Binder design against a FecR domain, one step at a time

The chemical problem at this site is how to hold on to a stretch of β-strands where backbone groups need hydrogen-bond partners and greasy side chains lie next to charged ones. The target is a FecR protein domain-containing protein from Alphaproteobacteria. Every structure and verdict here comes from a prediction model, and none from a lab experiment.

Target: MRRIILIASGLAVLAQPAWAEIGRVKRIMGVATVERGSAKLKPAPGFQLQPGDTLVTGKDGQMSLSFIDDTRFSVGPNSRISVDQFDYNRTTQAGSFVTRVNRGSLAVVSGQIAKSKQDAMKVRTPTSLLGVRGTRFIVEVPK

Starting 78-residue minibinder: MFDFLDDYLNDDVIEIRKEKYKELNSFQGAFEFVREIREDYPDVVVFVSFEDTDDGESLLHIFLVSETITQLDVKIVN

Computed backbone of the complex, before any changes:
Amino acid sequence: MRRIILIASGLAVLAQPAWAEIGRVKRIMGVATVERGSAKLKPAPGFQLQPGDTLVTGKDGQMSLSFIDDTRFSVGPNSRISVDQFDYNRTTQAGSFVTRVNRGSLAVVSGQIAKSKQDAMKVRTPTSLLGVRGTRFIVEVPK
Amino acid sequence: MFDFLDDYLNDDVIEIRKEKYKELNSFQGAFEFVREIREDYPDVVVFVSFEDTDDGESLLHIFLVSETITQLDVKIVN
């Protein structure tokens, strides 16, 4: 009496993590850190950004980043900048992009989100929330 | 261009010479302008936005925002 036991390979359920790449670090100069939740991560070129990440640069620090909607960031020294919201649909090119500049300096080349609809990209500072229009901009927040 | 919140009051005017305004048409020129503004306005947030026009020029929008609900306007002078 032979019983053939078929081991069902149906470990079936793919639990998808609730993360997505929204952009990548392109270049680092000096001291830079990415804060993700309670973690302090040391970025390098190719480092993958996630929603909610905070970009931190020291006195000699700079970071360049590109986002999946073709937005480009250049982060200056002494900066603390968060990506509070990034939603982008590659098919419709619709989205929402909220960045917070808590201190320091940021130069931006606008991508598809900012071009798709008025106020689709917003910049938050300690004193203001502004909708972005235009192809390029800078923000500088004093200490 | 930036849209300001409705709670801003009591604008000041900053005058910029026409030749200086042309120098602002780059990230480097814009950050040099911020350093000059910081000397007189140590606590304002500075925004500079570049809007390209159909004739290949950029229209610059300059906004200074303070914690005390003050918007500074920029005027171009000869």
């Amino acid at each position: 009496m032979r019983r053939i036991i078929l081991i069902a390979s149906g470990l079936a359920v793919l639990a998808q993590p609730a993360w997505a790449e929204i952009g990548r670090v392109k270049r680092i100069m000096g001291v830079a850190t990415v804060e993700r939740g309670s973690a302090k991560l040391k970025p390098a070129p190719g480092f993958q950004l996630q929603p909610g990440d905070t970009l931190v640069t020291g006195k000699d620090g700079q970071m360049s980043l590109s986002f999946i909607d073709d937005t480009r960031f250049s982060v200056g020294p002494n900066s603390r900048i968060s990506v509070d919201q990034f939603d982008y649909n590659r098919t419709t090119q619709a989205g929402s992009f909220v960045t917070r500049v808590n201190r320091g300096s940021l130069a931006v080349v606008s991508g598809q989100i900012a071009k798709s609809k008025q106020d689709a990209m917003k910049v938050r500072t300690p004193t203001s929330l502004l909708g972005v229009r235009g192809t390029r901009f800078i923000v500088e927040v004093p200490k | 261009m930036f849209d300001f919140l409705d709670d801003y009051l009591n604008d000041d005017v900053i005058e910029i010479r026409k030749e200086k305004y042309k120098e602002l048409n780059s990230f480097q020129g814009a950050f040099e302008f911020v350093r000059e503004i910081r000397e007189d306005y140590p606590d304002v947030v500075v925004f500079v936005s570049f809007e390209d026009t159909d004739d290949g020029e950029s229209l610059l929008h300059i906004f200074l925002v303070s914690e005390t609900i003050t918007q500074l306007d920029v005027k171009i002078v000869n």

At the start, the binder's second strand pairs with the target's T135 to E140 through the backbones of V46, V48 and F50. Binder F27, A30 and F31 gather around target I138, while binder R38 and D52 form salt bridges with target E140 and R136. Below, residues numbered above 100 are the target's, and the rest are the binder's unless stated. Each step modifies the incumbent, the best design so far, and is judged against it.

Step 1. F31D+V34I is less likely to bind than the starting design, by the model. Both positions are in the third helix. F31 lies against S105, A107 and I138, whereas aspartate finds no lasting partner. I34 keeps valine's contact with E140 and adds I138. Trading a ring for a charge on this largely nonpolar patch plausibly costs something, but the two replacements are not separated.

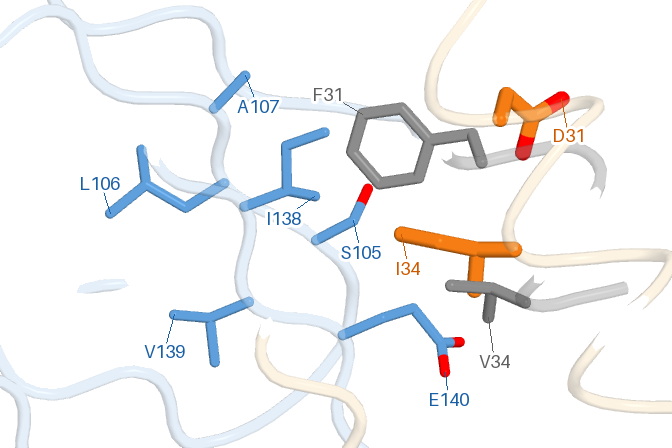
F31D+V34I near target S105, A107, I138 and E140, with old side chains gray, new ones orange and target residues blue. Each close-up shows one of several predicted models, with close polar atoms joined by dashes; the discussion ignores those that don't recur across predictions.

Step 2. The model also rates F50H+D52L, both in the second strand, less likely to bind. Histidine keeps the backbone pairing with T135 and R136 but loses phenylalanine's packing against R136. Leucine can make neither aspartate's hydrogen bond to T135 nor its salt bridge to R136. Either loss could be responsible.

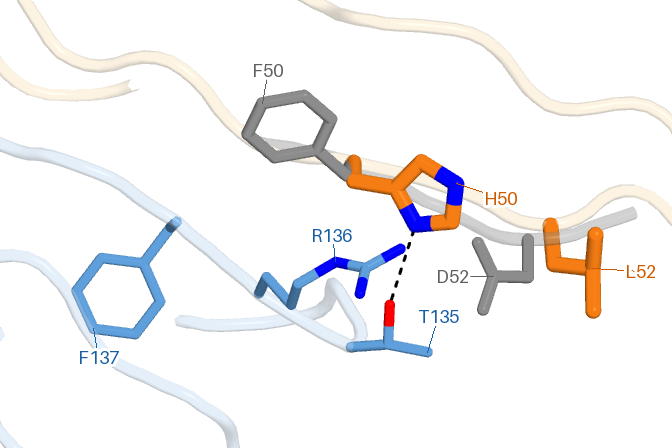
F50H+D52L beside target T135, R136 and F137.

Step 3. R38W+F50M comes out far less likely to bind. The model cannot place this binder reliably, so there are no new contacts to read. Tryptophan removes the third helix's salt bridge to E140, and methionine replaces the flat ring against R136 with a flexible chain. Disturbing both ends of the interface may be too much.

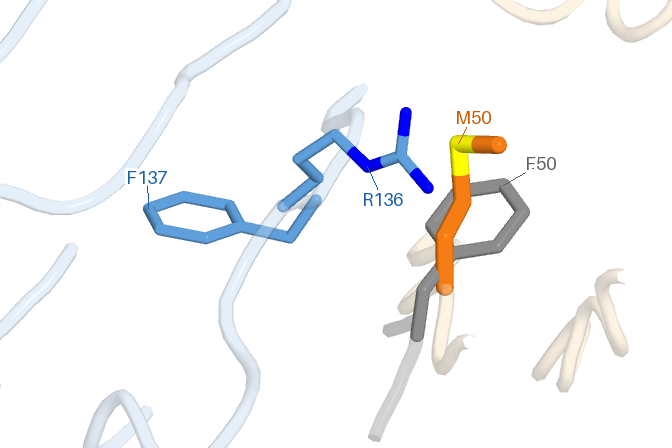
F50M with target R136 and F137.

Step 4. With V48R+S66N, binding is far less likely by the model, and the pose is again uncertain. V48 sits in the middle of the paired strand, with its backbone bonded to I138 and its side chain against it. A long, charged arginine probably fits badly there. Loop residue S66 only grazes T127 to begin with.

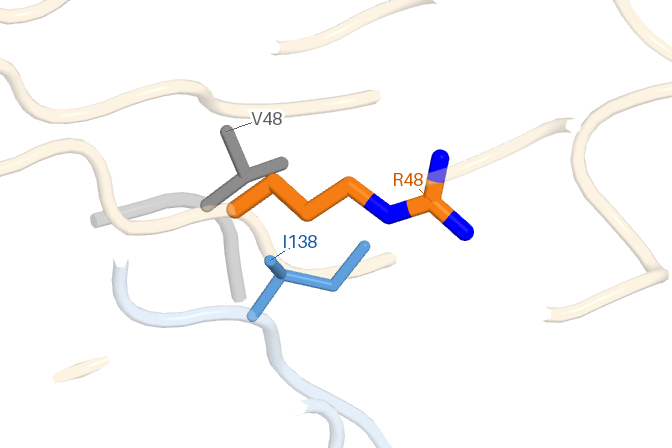
V48R next to target I138.

Step 5. V48S+E67A is likewise predicted to be far less likely to bind, with no trustworthy pose. E67 is a loop residue with no regular target contact, so suspicion falls on position 48 again. Serine is small where arginine is large, which suggests that what both lack is valine's nonpolar, strand-favoring character.

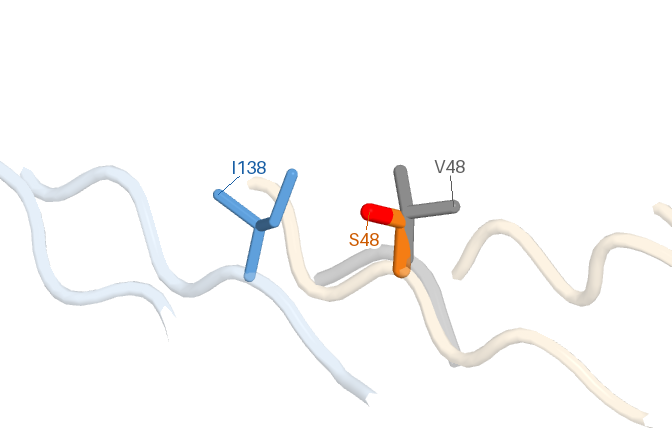
V48S next to target I138.

Step 6. V65I is more likely to bind, by the model, and becomes the incumbent. In the third strand, valine only brushes T127 and S128, while isoleucine settles against L130. One extra carbon apparently reaches a hydrophobic partner without giving up the β-branching that suits a strand. Elsewhere, F31 gains contact with target S74 and G76, while the contacts of V45 with V141 and S49 with R133 lapse.

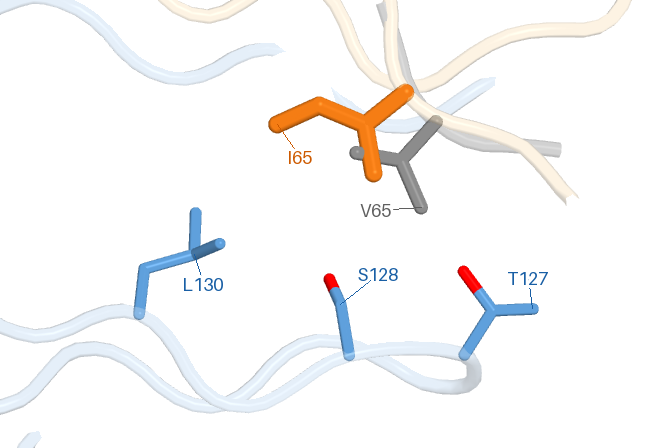
V65I among target T127, S128 and L130.

Step 7. F31D+V46I is about as likely to bind as the incumbent, by the model, and is not kept. F31 by now covers target S74 to G76, S105 to A107 and I138. Aspartate abandons that surface and sits near the like charge of E140. I46 retains valine's backbone bond to E140. The contacts do not explain the tie well, although F27 shifts toward target Q62 and G76 and may compensate.

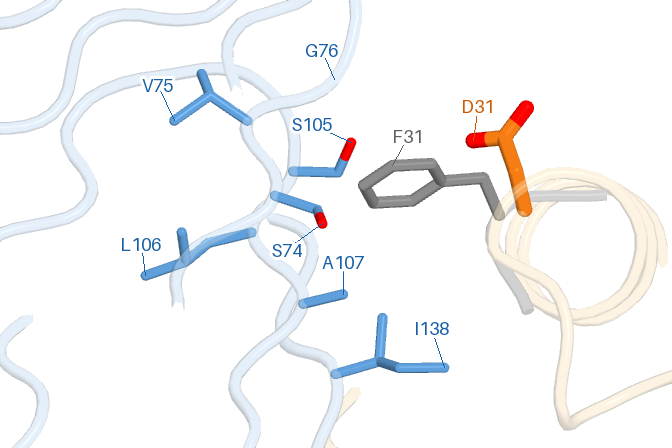
F31D with target S74 to G76, S105 to A107 and I138.

Step 8. The model finds V46I+D54P more likely to bind, and both replacements carry forward. Position 46 makes the same backbone bond to E140 as before, and loop position 54 stays clear of the target, so the contacts offer no explanation. Isoleucine might fill out the binder's own packing, or proline might stiffen the loop.

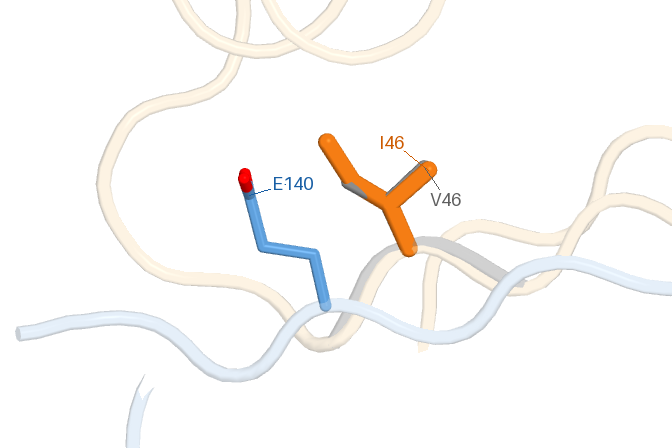
V46I alongside target E140.

Step 9. R38E+I46L makes binding far less likely in the model. R38 forms a salt bridge with E140, hydrogen-bonds to the backbone of E140 and V141, and rests against P142. Glutamate gives all of this up and puts a negative charge near E140. L46 keeps the strand pairing, so charge reversal is the likelier cause, although leucine is also a weaker strand former.

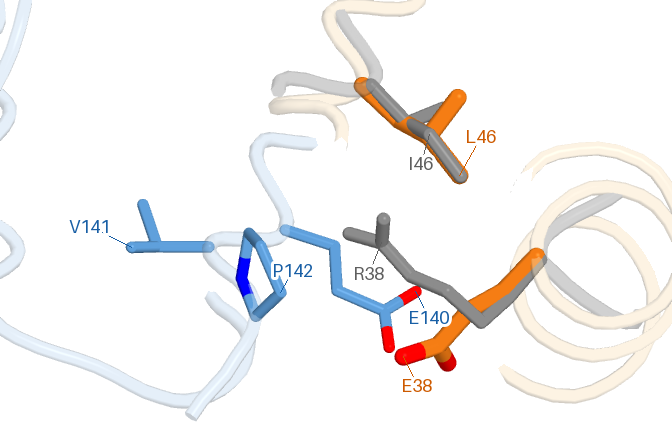
R38E+I46L near target E140, V141 and P142.

Step 10. D52S leaves the predicted likelihood of binding essentially unchanged, and the incumbent stays. In this incumbent, D52 leans on T135 without its original salt bridge, and serine merely skims T135. The carboxylate therefore looks dispensable here, at least when another small polar group takes its place.

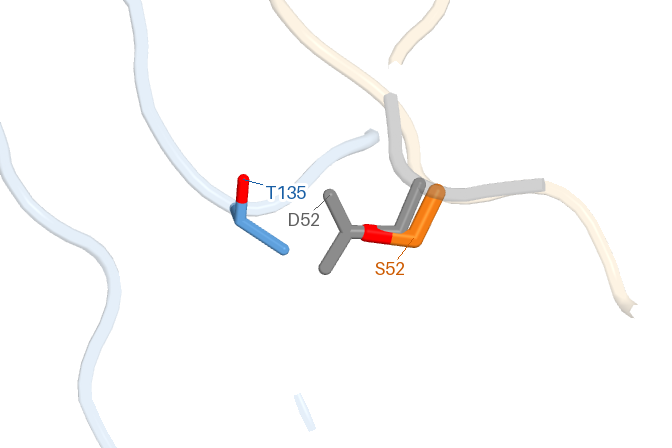
D52S beside target T135.

Step 11. L24K+F50I is less likely to bind, according to the model. In the second helix, position 24 loses its backbone hydrogen bond to R136, and neighboring N25 loses its bond to R136 too. I50 still pairs with and touches R136 but drops the backbone bonds to T135. D52 regains its salt bridge, yet that does not make up the difference.

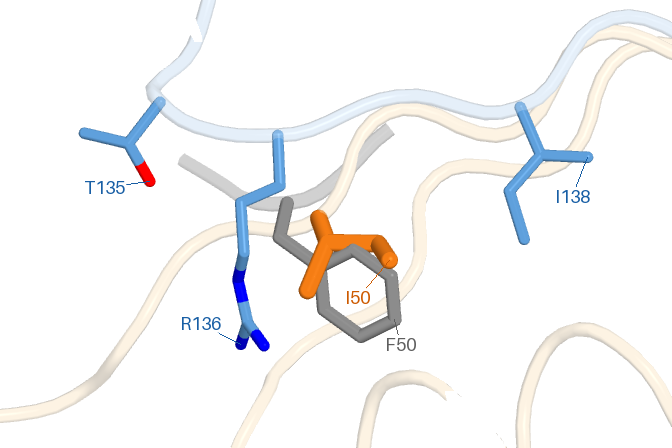
F50I with target T135, R136 and I138.

Step 12. By the model, F2N+S26A is more likely to bind, and it takes over as incumbent. F2, in the first helix, gives up a contact with L130, and neither asparagine nor position 26 engages the target. Nearby, F27 gains R136 and I138 while leaving target S74, and the backbone bond to R136 passes from L24 to N25. The benefit may be an indirect reseating of this region, but it cannot be assigned to either replacement.

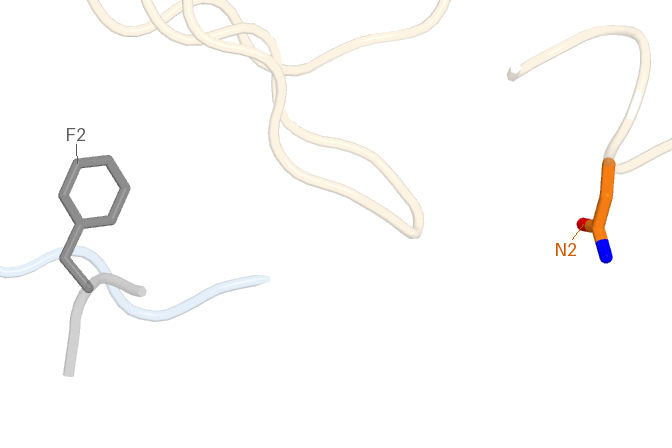
F2N, with the old binder laid onto the new pose and no target residue close enough to draw.

Step 13. F50I alone is far less likely to bind, by the model. Isoleucine again keeps R136 but loses the backbone bonds to T135. N25's backbone bond to R136 also goes, as do the contacts of A30 with I138 and F31 with target S74. Although isoleucine is hydrophobic and suits strands, it seems unable to seat this end of the strand as the ring does.

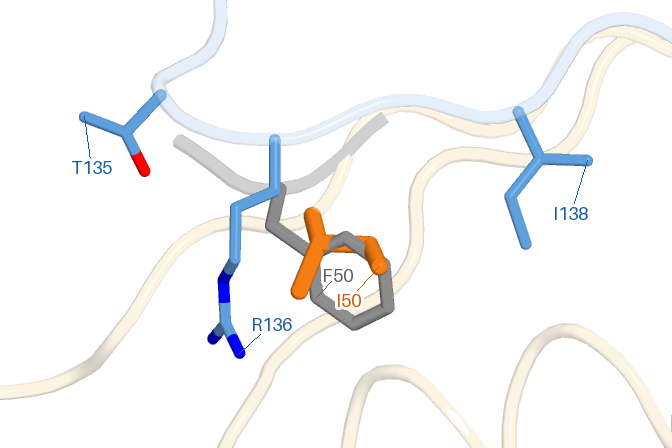
F50I with target T135, R136 and I138.

Step 14. L5F+S49N is predicted to be less likely to bind. Position 5, in the first helix, stays off the target. S49, in the paired strand, lightly touches R133, R136 and F137, whereas asparagine hydrogen-bonds to the backbone of G134. Meanwhile N25 loses its backbone bond to R136, and F27 moves off R136 and I138. The new bond may come at the expense of the wider fit.

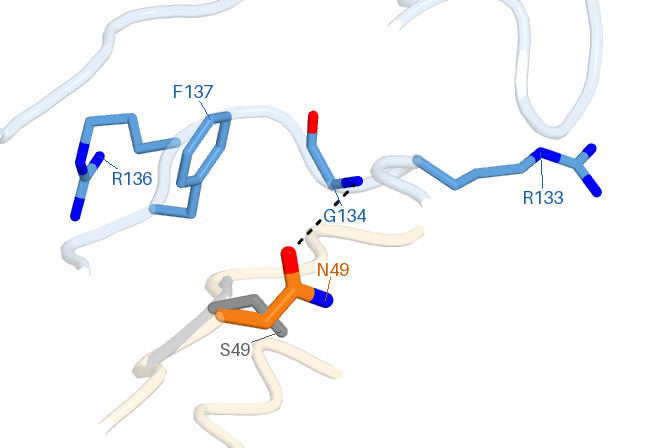
S49N among target R133, G134, R136 and F137.

Step 15. For E23K+F50I, the model's verdict is less likely to bind. Neither glutamate nor lysine at position 23, in the second helix, holds on to the target, and I50 brings the same contact losses as in step 13. The drop is smaller this time, so lysine may soften it, but the contacts do not show how.

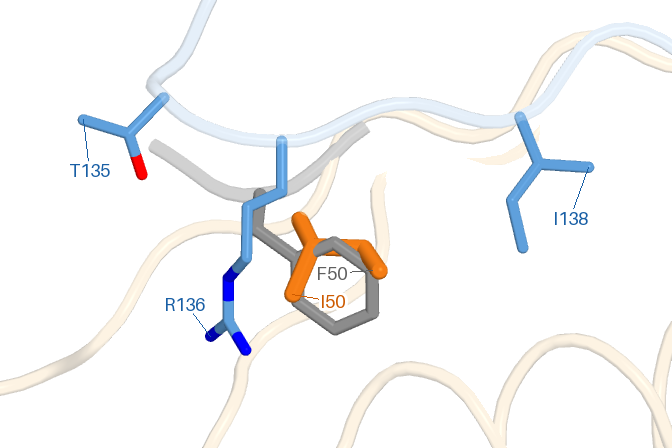
F50I with target T135, R136 and I138.

Step 16. Binding is also less likely with S49N+S58A, by the model. N49 again bonds to the backbone of G134. In the third strand, alanine lacks the hydroxyl with which S58 hydrogen-bonds to R136. That loss may matter, but asparagine is the replacement shared with step 14, and its extra bond yields no net gain in either pair.

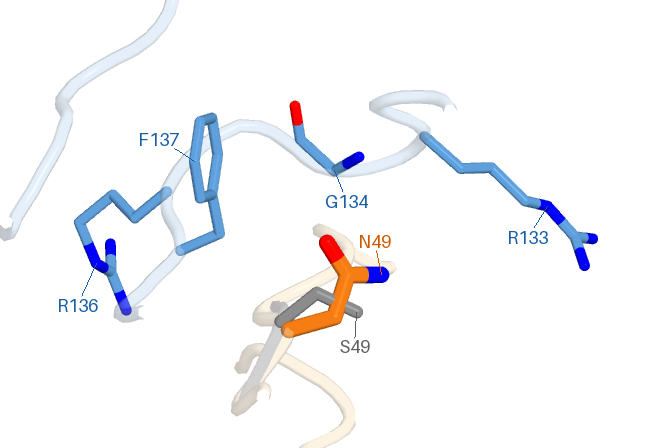
S49N among target R133, G134, R136 and F137.

Step 17. The model judges F31N+D52P far less likely to bind. N31 leaves the broad patch that phenylalanine covers and only grazes I138, while A30 and V34 lose their contact with I138. Proline loses aspartate's hold on T135 and, having no backbone NH, may distort the strand. Since step 7 tolerates losing the F31 ring, proline may bear much of the cost, though this pair cannot settle that.

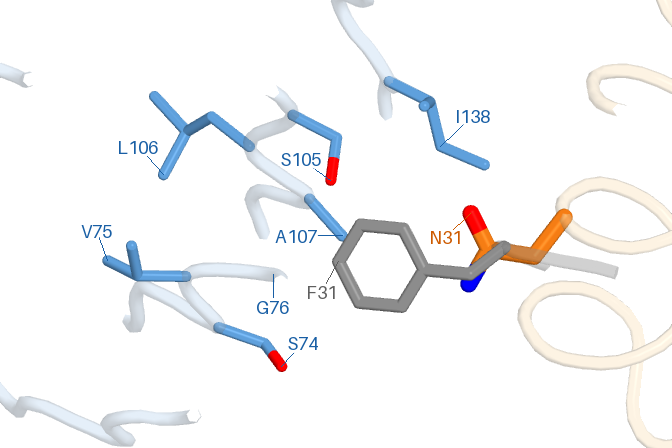
F31N with target S74 to G76, S105 to A107 and I138.

The best design overall is the incumbent from step 12, carrying F2N+S26A+V46I+D54P+V65I. By the model, it is far more likely to bind than the starting design, and its interface is predicted with confidence.

Final sequence: MNDFLDDYLNDDVIEIRKEKYKELNAFQGAFEFVREIREDYPDVVIFVSFEDTPDGESLLHIFLISETITQLDVKIVN

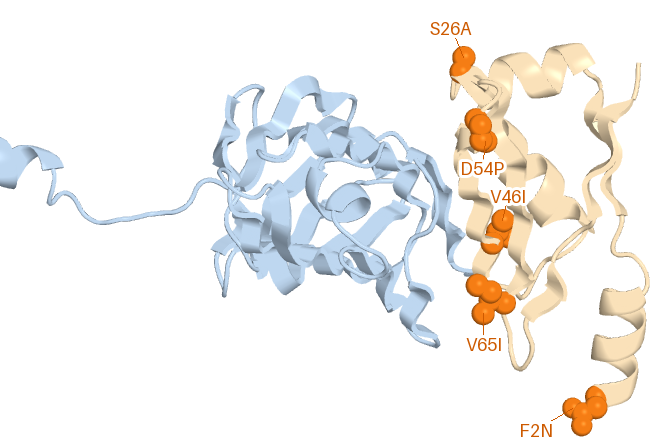
The final complex, with the target pale blue, the binder pale orange and side chains that differ from the start as orange spheres.

What the predictions favor for this target is a binder strand paired with T135 to E140 through positions 46, 48 and 50. That strand does best with a β-branched residue at 46, a compact hydrophobe such as valine at 48, a small serine at 49 and phenylalanine at 50. Around it, they favor arginine at 38 facing E140 and isoleucine at 65 reaching L130, a residue that F47 also covers. The best design keeps N25 and S58 hydrogen-bonded to R136 and the rings of F27 and F31 over the patch around A107, although the evidence for needing F31 is mixed. Position 52 accepts aspartate or serine.

The clearest thing to avoid is isoleucine at 50. Designs also fare poorly with a charged or polar residue at 48, loss of the positive charge at 38, asparagine at 49, or leucine or proline at 52, though each of those is seen only alongside a second replacement.